# Designing a minibinder for a Tsukamurella acyl-CoA thioesterase

The target, acyl-CoA thioesterase from Tsukamurella: MPKKTVEIQMRWSDMDLNAHVNNVLFLRYLEEARIRFMTDVWQAQTGDVAVLVAHQEIDYVRPLVYALEPARFDIWISDIGTSRYTFGYEVFDPAGNLCARAESTLVSIDPRTQRATPIPDDVRTELEAHLGEPVALHRRTSGRG

The starting minibinder: GEQLQISSFYEDGYYFFEFELIRERDGESPLVSLSQVAVPEEELLTDEEFERARDEALAAFLERVQ

A model of the two together, with the target as the first chain:
């Protein structure tokens, strides 16, 4: 089962002037979801390996509006390379409406050299157990009209 | 109908480029697309390298969203 659901409590202070979650703070919610995914699904240690969030893409299709109930983040692994891997996300409000789709690409970094390093085998095994489809991010029309 | 915002910042040895495109839709909430890209500062030692990296990242973002 590649997807895992993580519930994230929204903070009143996260709302922008439009009563919606601020885009910068949304990236922090994605980070929280990744941390909970990693904490909940594996105990494997990566040794002296760090990660860089090298690239993130987000499409907001519906505003995420504050509520007392948590937002639901479906999270999985959408791609695995040698030193890079990508989290995919679908984000729902408490009523179950899809609000956003996202991807975050992380690079495994050797903290001593600050260079990309292959994903450790134990981490790779966990990532492979959650590998699913690429996120259906908005794409420009291909010209078939 | 479209609003593009471009920004950059530096943190902990990396330059970050951020792009946001807002597209109005009739009778619906706007579609908002965002991209953030991190590039090691060692790759961007000159203004030309910085500008090229920013422009390449922007082009890739626009190719996805437009």
């Amino acid at each position: 089962m590649p997807k895992k659901t993580v519930e994230i409590q929204m903070r009143w202070s996260d709302m922008d002037l439009n009563a919606h979650v601020n885009n910068v703070l949304f990236l922090r919610y994605l980070e929280e979801a990744r941390i909970r995914f990693m904490t909940d699904v594996w105990q494997a240690q990566t040794g002296d390996v760090a990660v860089l969030v090298a690239h993130q893409e987000i499409d907001y299709v519906r505003p995420l509006v504050y509520a007392l109930e948590p937002a639901r983040f479906d999270i999985w692994i959408s791609d695995i390379g040698t030193s890079r891997y990508t989290f995919g996300y679908e984000v729902f409000d408490p009523a179950g409406n899809l609000c956003a789709r996202a991807e975050s690409t992380l690079v495994s970094i050797d903290p001593r050299t600050q260079r990309a390093t292959p994903i450790p085998d134990d981490v790779r095994t966990e990532l492979e157990a959650h590998l699913g489809e690429p996120v259906a991010l908005h794409r420009r029309t291909s010209g078939r009209g | 109908g479209e609003q593009l915002q471009i920004s950059s910042f530096y943190e902990d040895g990396y330059y970050f480029f951020e792009f946001e495109l807002i597209r109005e839709r009739d009778g619906e909430s706007p579609l908002v697309s965002l991209s953030q890209v991190a590039v090691p500062e060692e790759e961007l030692l000159t203004d030309e390298e910085f500008e090229r990296a920013r422009d390449e990242a922007l082009a890739a973002f626009l190719e996805r969203v437009q």

All structures and outcomes here were predicted from computer-built interfaces, and none was measured.

## Candidate 1

R64->W/V65->A ranked far lower than the starting design. The model could not place it reliably. Binder R64, in the helix, had formed salt bridges with target E57 and D59, while binder V65 only grazed the target. Tryptophan cannot supply that positive charge, a plausible reason for the drop.

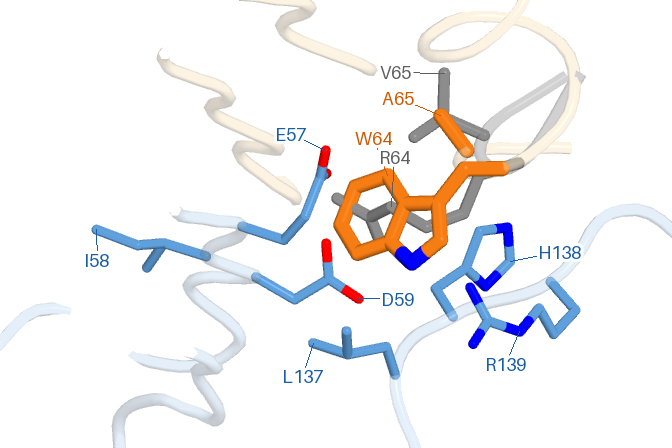
R64->W/V65->A laid onto the earlier pose near target E57, D59 and H138, with old side chains gray, new ones orange and target residues blue. Throughout, dashed lines are the polar contacts of just the one model drawn; some don't hold up in repeat predictions, and the text doesn't count them.

## Candidate 2

E20->P/F61->M also ranked far lower, and its placement was uncertain. Binder E20, in the second strand, had hydrogen-bonded to target N23, whereas binder F61 had little contact. Proline cannot make that side-chain bond and, lacking a backbone NH, may also have disrupted the strand.

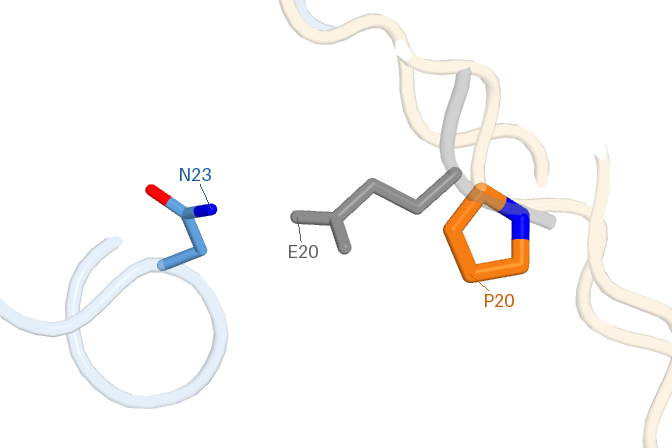
E20->P beside target N23.

## Candidate 3

With P30->M/V37->Y, the design ranked lower. The tyrosine, in the binder's third strand, still rested on target H55 and added a hydrogen bond to it. However, the methionine found no steady partner, and binder R25, S29 and L31 lost contacts with target V61 and P63. Those losses may have outweighed the new bond.

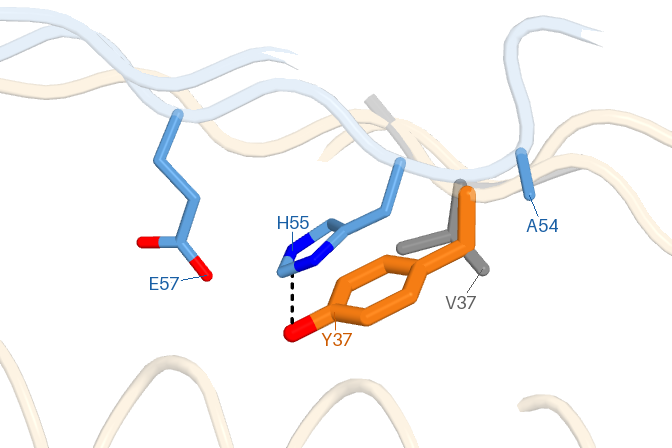
V37->Y near target A54, H55 and E57.

## Candidate 4

L34->F/S35->T ranked about level with the starting design and was not kept. In the third strand, the phenylalanine extended leucine's contact with target I58 to N23 and L27. The threonine kept serine's hydrogen bond to target H55 but lost the one to E57, and binder R64 lost its salt bridge to target D59. Gains and losses may have cancelled.

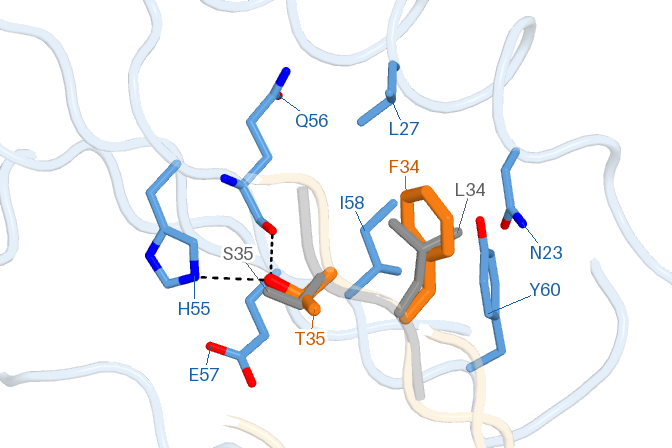
L34->F/S35->T among target N23, L27, H55, E57 and I58.

## Candidate 5

E20->F/L31->Y ranked much lower. The phenylalanine touched target N23 without glutamate's hydrogen bond. The tyrosine bonded to target D59 and H138 but gave up leucine's nonpolar contact with V61. Binder R64 lost its salt bridge to target D59, so the tyrosine may have competed for that acid.

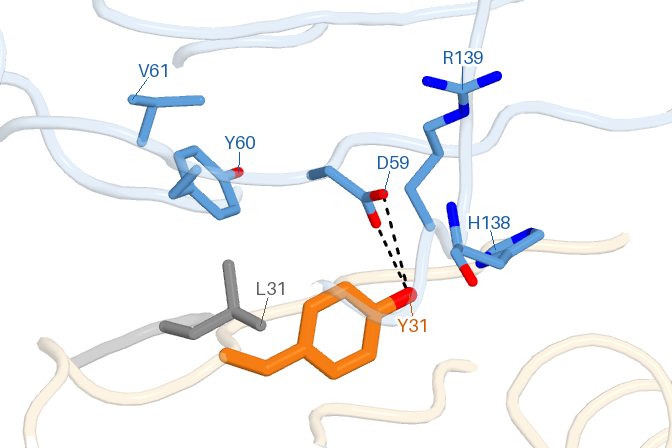
L31->Y near target D59, V61 and H138.

## Candidate 6

The pair E18->Q/Q36->H ranked far lower. Binder E18 had only brushed target L27, and the histidine preserved the backbone pairing with target Q56, so the direct contacts explain little. The cost may have been indirect: binder S35 lost its bond to target E57, and binder R64 its bonds to target D59 and H138.

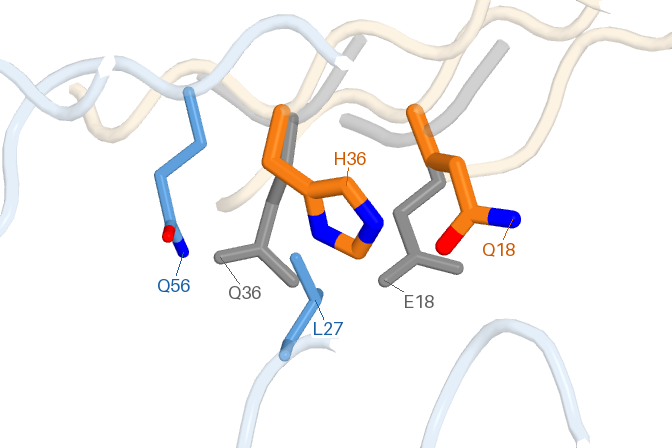
E18->Q/Q36->H with target L27 and Q56.

## Candidate 7

V32->A/L34->D ranked lower. The binder took a different pose, in which neither position held the target. Binder V32 and L34 had paired with target Y60 and I58 through the backbone while covering their side chains. Alanine offers less nonpolar surface and aspartate is costly to bury, so both could have undermined this strand pairing.

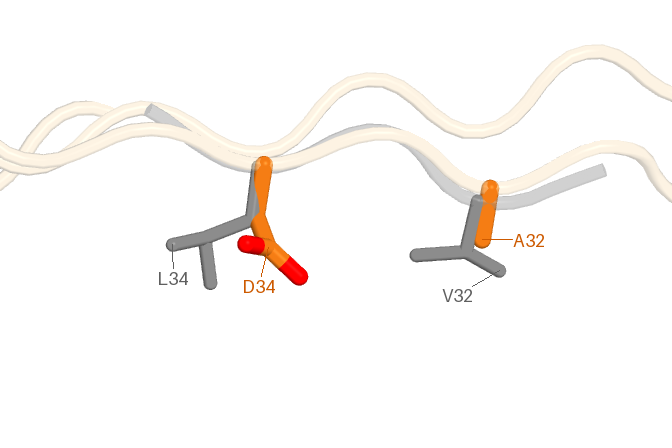
V32->A/L34->D, with the old binder laid onto the new pose and no target residue close enough to draw.

## Candidate 8

I6->P/L34->F ranked higher and became the best design so far. Binder position 6, in the first strand, had no steady target contact before or after. The phenylalanine kept the backbone pairing with target I58 and again reached N23 and L27 in the target's helix. Its broad ring probably filled that space better, although the proline may also have contributed.

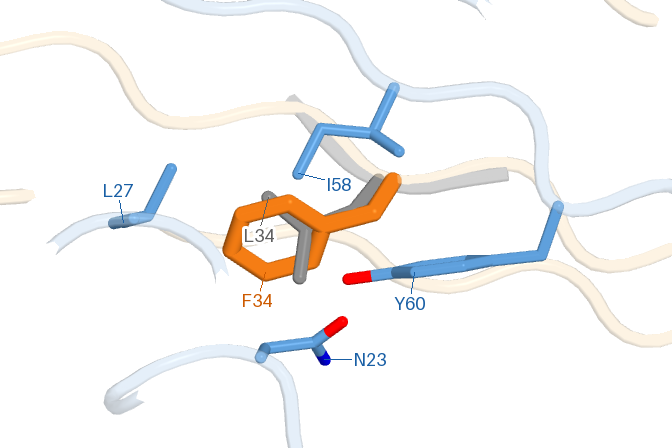
L34->F among target N23, L27, I58 and Y60.

## Candidate 9

S29->P/E42->S ranked higher again, and both loop mutations were carried forward. The proline lay against target P63, as serine had, and binder position 42 remained without a steady contact. Binder R23 gained a hydrogen bond to target H138. Proline may have stiffened its loop in a useful shape, but neither mutation was tested alone.

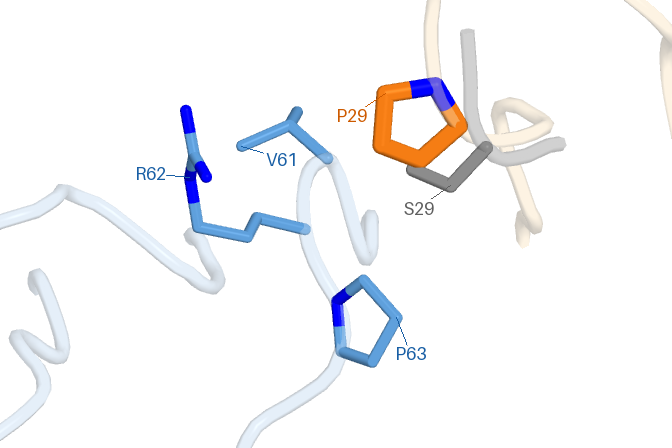
S29->P beside target V61, R62 and P63.

## Candidate 10

F34->A/Q36->S ranked far below the best design so far. Both positions kept their backbone bonds, but alanine lost the ring's contacts with target N23, L27 and I58, and binder E20 let go of target N23. This suggests that strand pairing needed side-chain packing to support it.

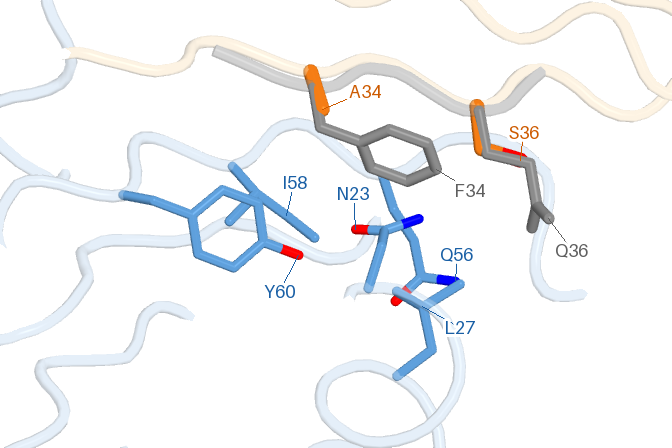
F34->A/Q36->S near target N23, L27, Q56 and I58.

## Candidate 11

Next came S33->A/S35->K, which ranked far lower. No dependable pose emerged. The two binder serines had hydrogen-bonded to H55, E57 and D59, which line one face of the target's strand. Alanine has no hydroxyl, and lysine may have been too long here despite the nearby acids.

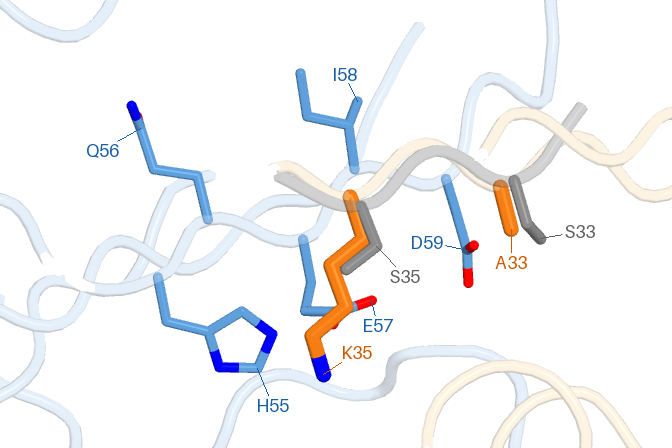
S33->A/S35->K laid onto the earlier pose near target H55, E57 and D59.

## Candidate 12

R23->M/F34->N ranked much lower, again without a reliable placement. Methionine could not reproduce binder R23's hydrogen bond to target H138. Asparagine put a small polar group where the ring had covered target L27 and I58, probably a poor match for those nonpolar side chains.

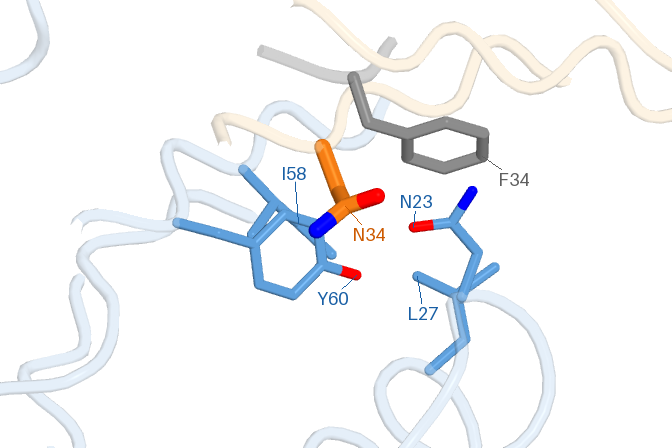
F34->N laid onto the earlier pose near target N23, L27 and I58.

## Candidate 13

With S33->M/R64->S, the design ranked far lower. The methionine touched target H138 in place of serine's hydrogen bond to D59. At binder position 64, both salt bridges and the bonds to the target's 138–140 loop disappeared, leaving only contact with target R139. Binder S35 also released target E57, so both acids had lost their polar partners, a likely cost.

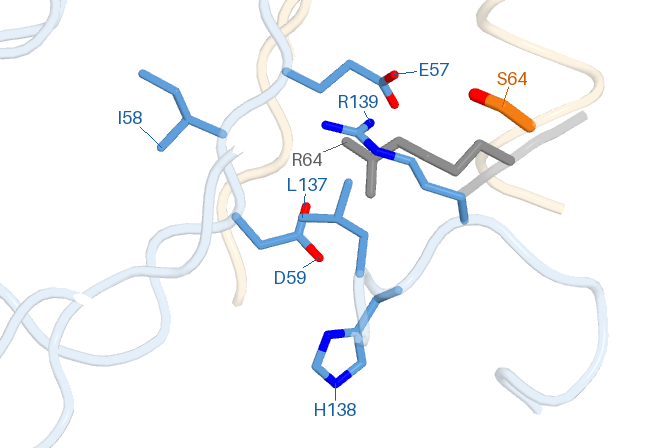
R64->S near target E57, D59, H138 and R139.

## Candidate 14

P30->R/F34->M ranked lower. The arginine took over the contact with target P63 from binder P29, while binder R23 and L31 left target H138. The methionine touched target I58 and Y60 but missed N23 and L27. A flexible nonpolar chain seemed an incomplete substitute for the ring, though the loop mutation could share the blame.

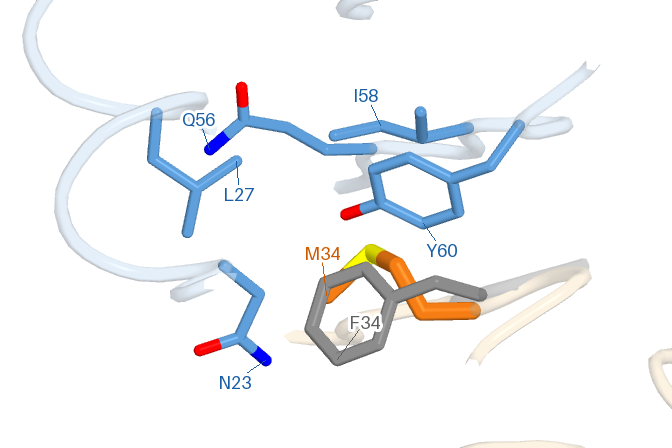
F34->M among target N23, L27, I58 and Y60.

## Candidate 15

Y14->L/A60->R ranked higher, making it the best design so far. The leucine, in the second strand, kept tyrosine's contact with target L52, and binder P40 joined this nonpolar cluster. In the binder's helix, alanine had held no steady contact, but the longer arginine lay against target H55 and hydrogen-bonded to it. Either change could have helped.

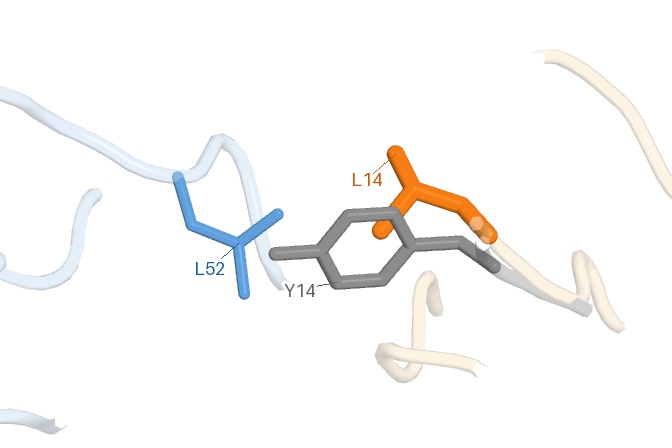
Y14->L beside target L52.

## Candidate 16

E20->L/R60->K ranked lower. Neither new side chain held the target, so the hydrogen bonds to target N23 and H55 were both lost. Lysine kept the positive charge, which suggests that the H55 contact depended on arginine's reach and flat guanidinium group.

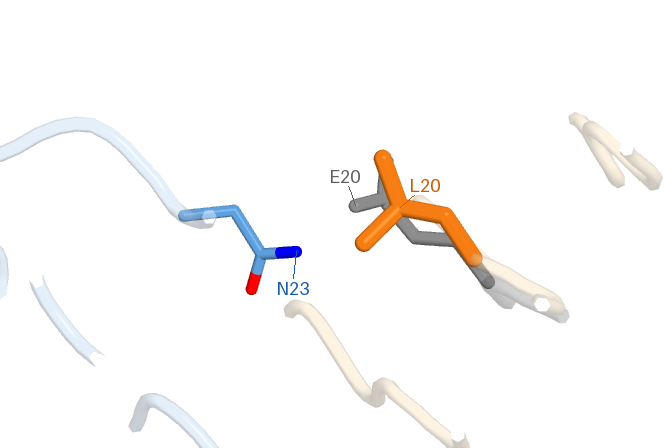
E20->L beside target N23.

## Candidate 17

The combination P29->M/S35->N ranked lower too. The methionine still touched target P63, but binder R25 lost its bond to the backbone of target V61, perhaps because the binder's loop loosened. The asparagine bonded to target H55 yet merely touched E57, whereas serine had bonded to both. Binder R64 also lost its backbone partner at target H138.

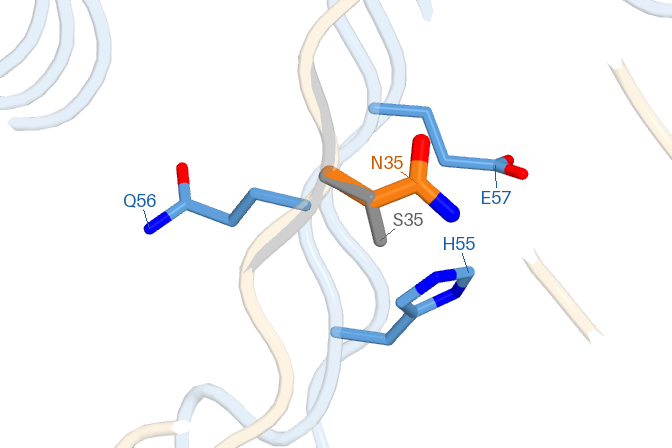
S35->N near target H55, Q56 and E57.

## Candidate 18

F34->L/R64->A ranked far lower. The leucine touched target N23 and I58 but fell short of L27. The alanine only grazed target H138, giving up arginine's salt bridges to target E57 and D59, and binder S35 lost its bond to target E57. Both packing and charge pairing had diminished.

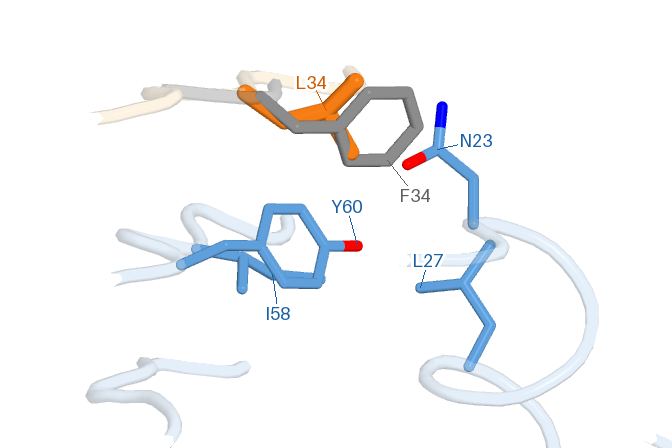
F34->L among target N23, L27, I58 and Y60.

## Candidate 19

F34->L/Q36->E ranked lower. Both positions kept their backbone pairing, with target I58 and Q56 respectively, but the leucine no longer reached target N23 or L27. The drop was smaller than in candidate 18, which shared the leucine, hinting that the loss of binder R64 had mattered there.

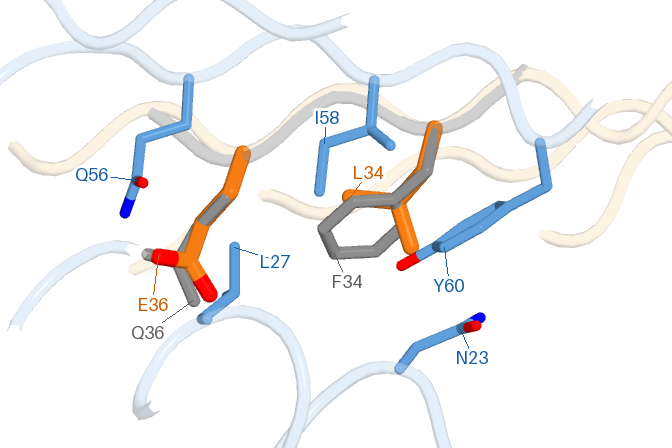
F34->L/Q36->E near target N23, L27, Q56 and I58.

## The final design

Candidate 15 was the best overall and ranked far higher than the start, with a confidently predicted interface. It carried I6->P/Y14->L/S29->P/L34->F/E42->S/A60->R.

Its sequence: GEQLQPSSFYEDGLYFFEFELIRERDGEPPLVSFSQVAVPESELLTDEEFERARDEALARFLERVQ

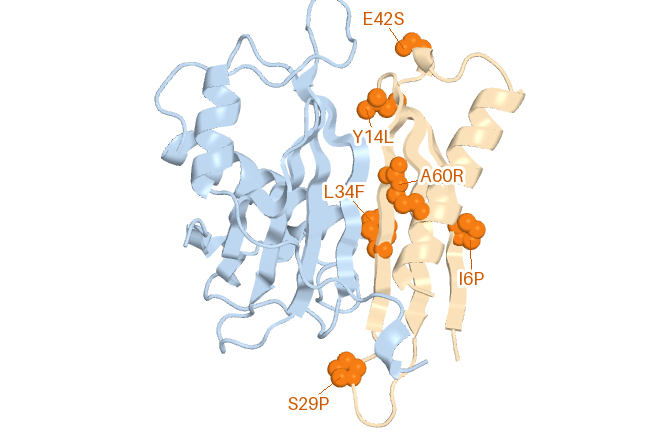
The final complex, with the target pale blue, the binder pale orange and side chains that differ from the start as orange spheres.

## What this target wants from a binder

Because the mutations came in pairs, preferences at single positions are inferences. The predictions favor a binder strand whose positions 32, 34, 36 and 38 pair through the backbone with target Y60, I58, Q56 and A54. Nonpolar side chains support that pairing: binder V32 on target Y60 and, especially, an aromatic ring at binder position 34 spanning target N23, L27 and I58.

On the strand's other face, the predictions favor small hydroxyl side chains at binder positions 33 and 35 for target H55, E57 and D59. Arginines reach the same face from the binder's helix, with R60 on target H55 and R64 bridging both acids. All three candidates that replaced binder R64 ranked far lower.

Around this core, the predictions favor binder E20 as a hydrogen-bond partner for target N23, along with compact nonpolar residues: binder L14 on target L52, binder P29 on target P63 and binder L31 on target V61. They argue against small or polar residues at binder position 34, longer side chains at 33 and 35, and new contacts that come at the expense of the bonds to target E57 and D59.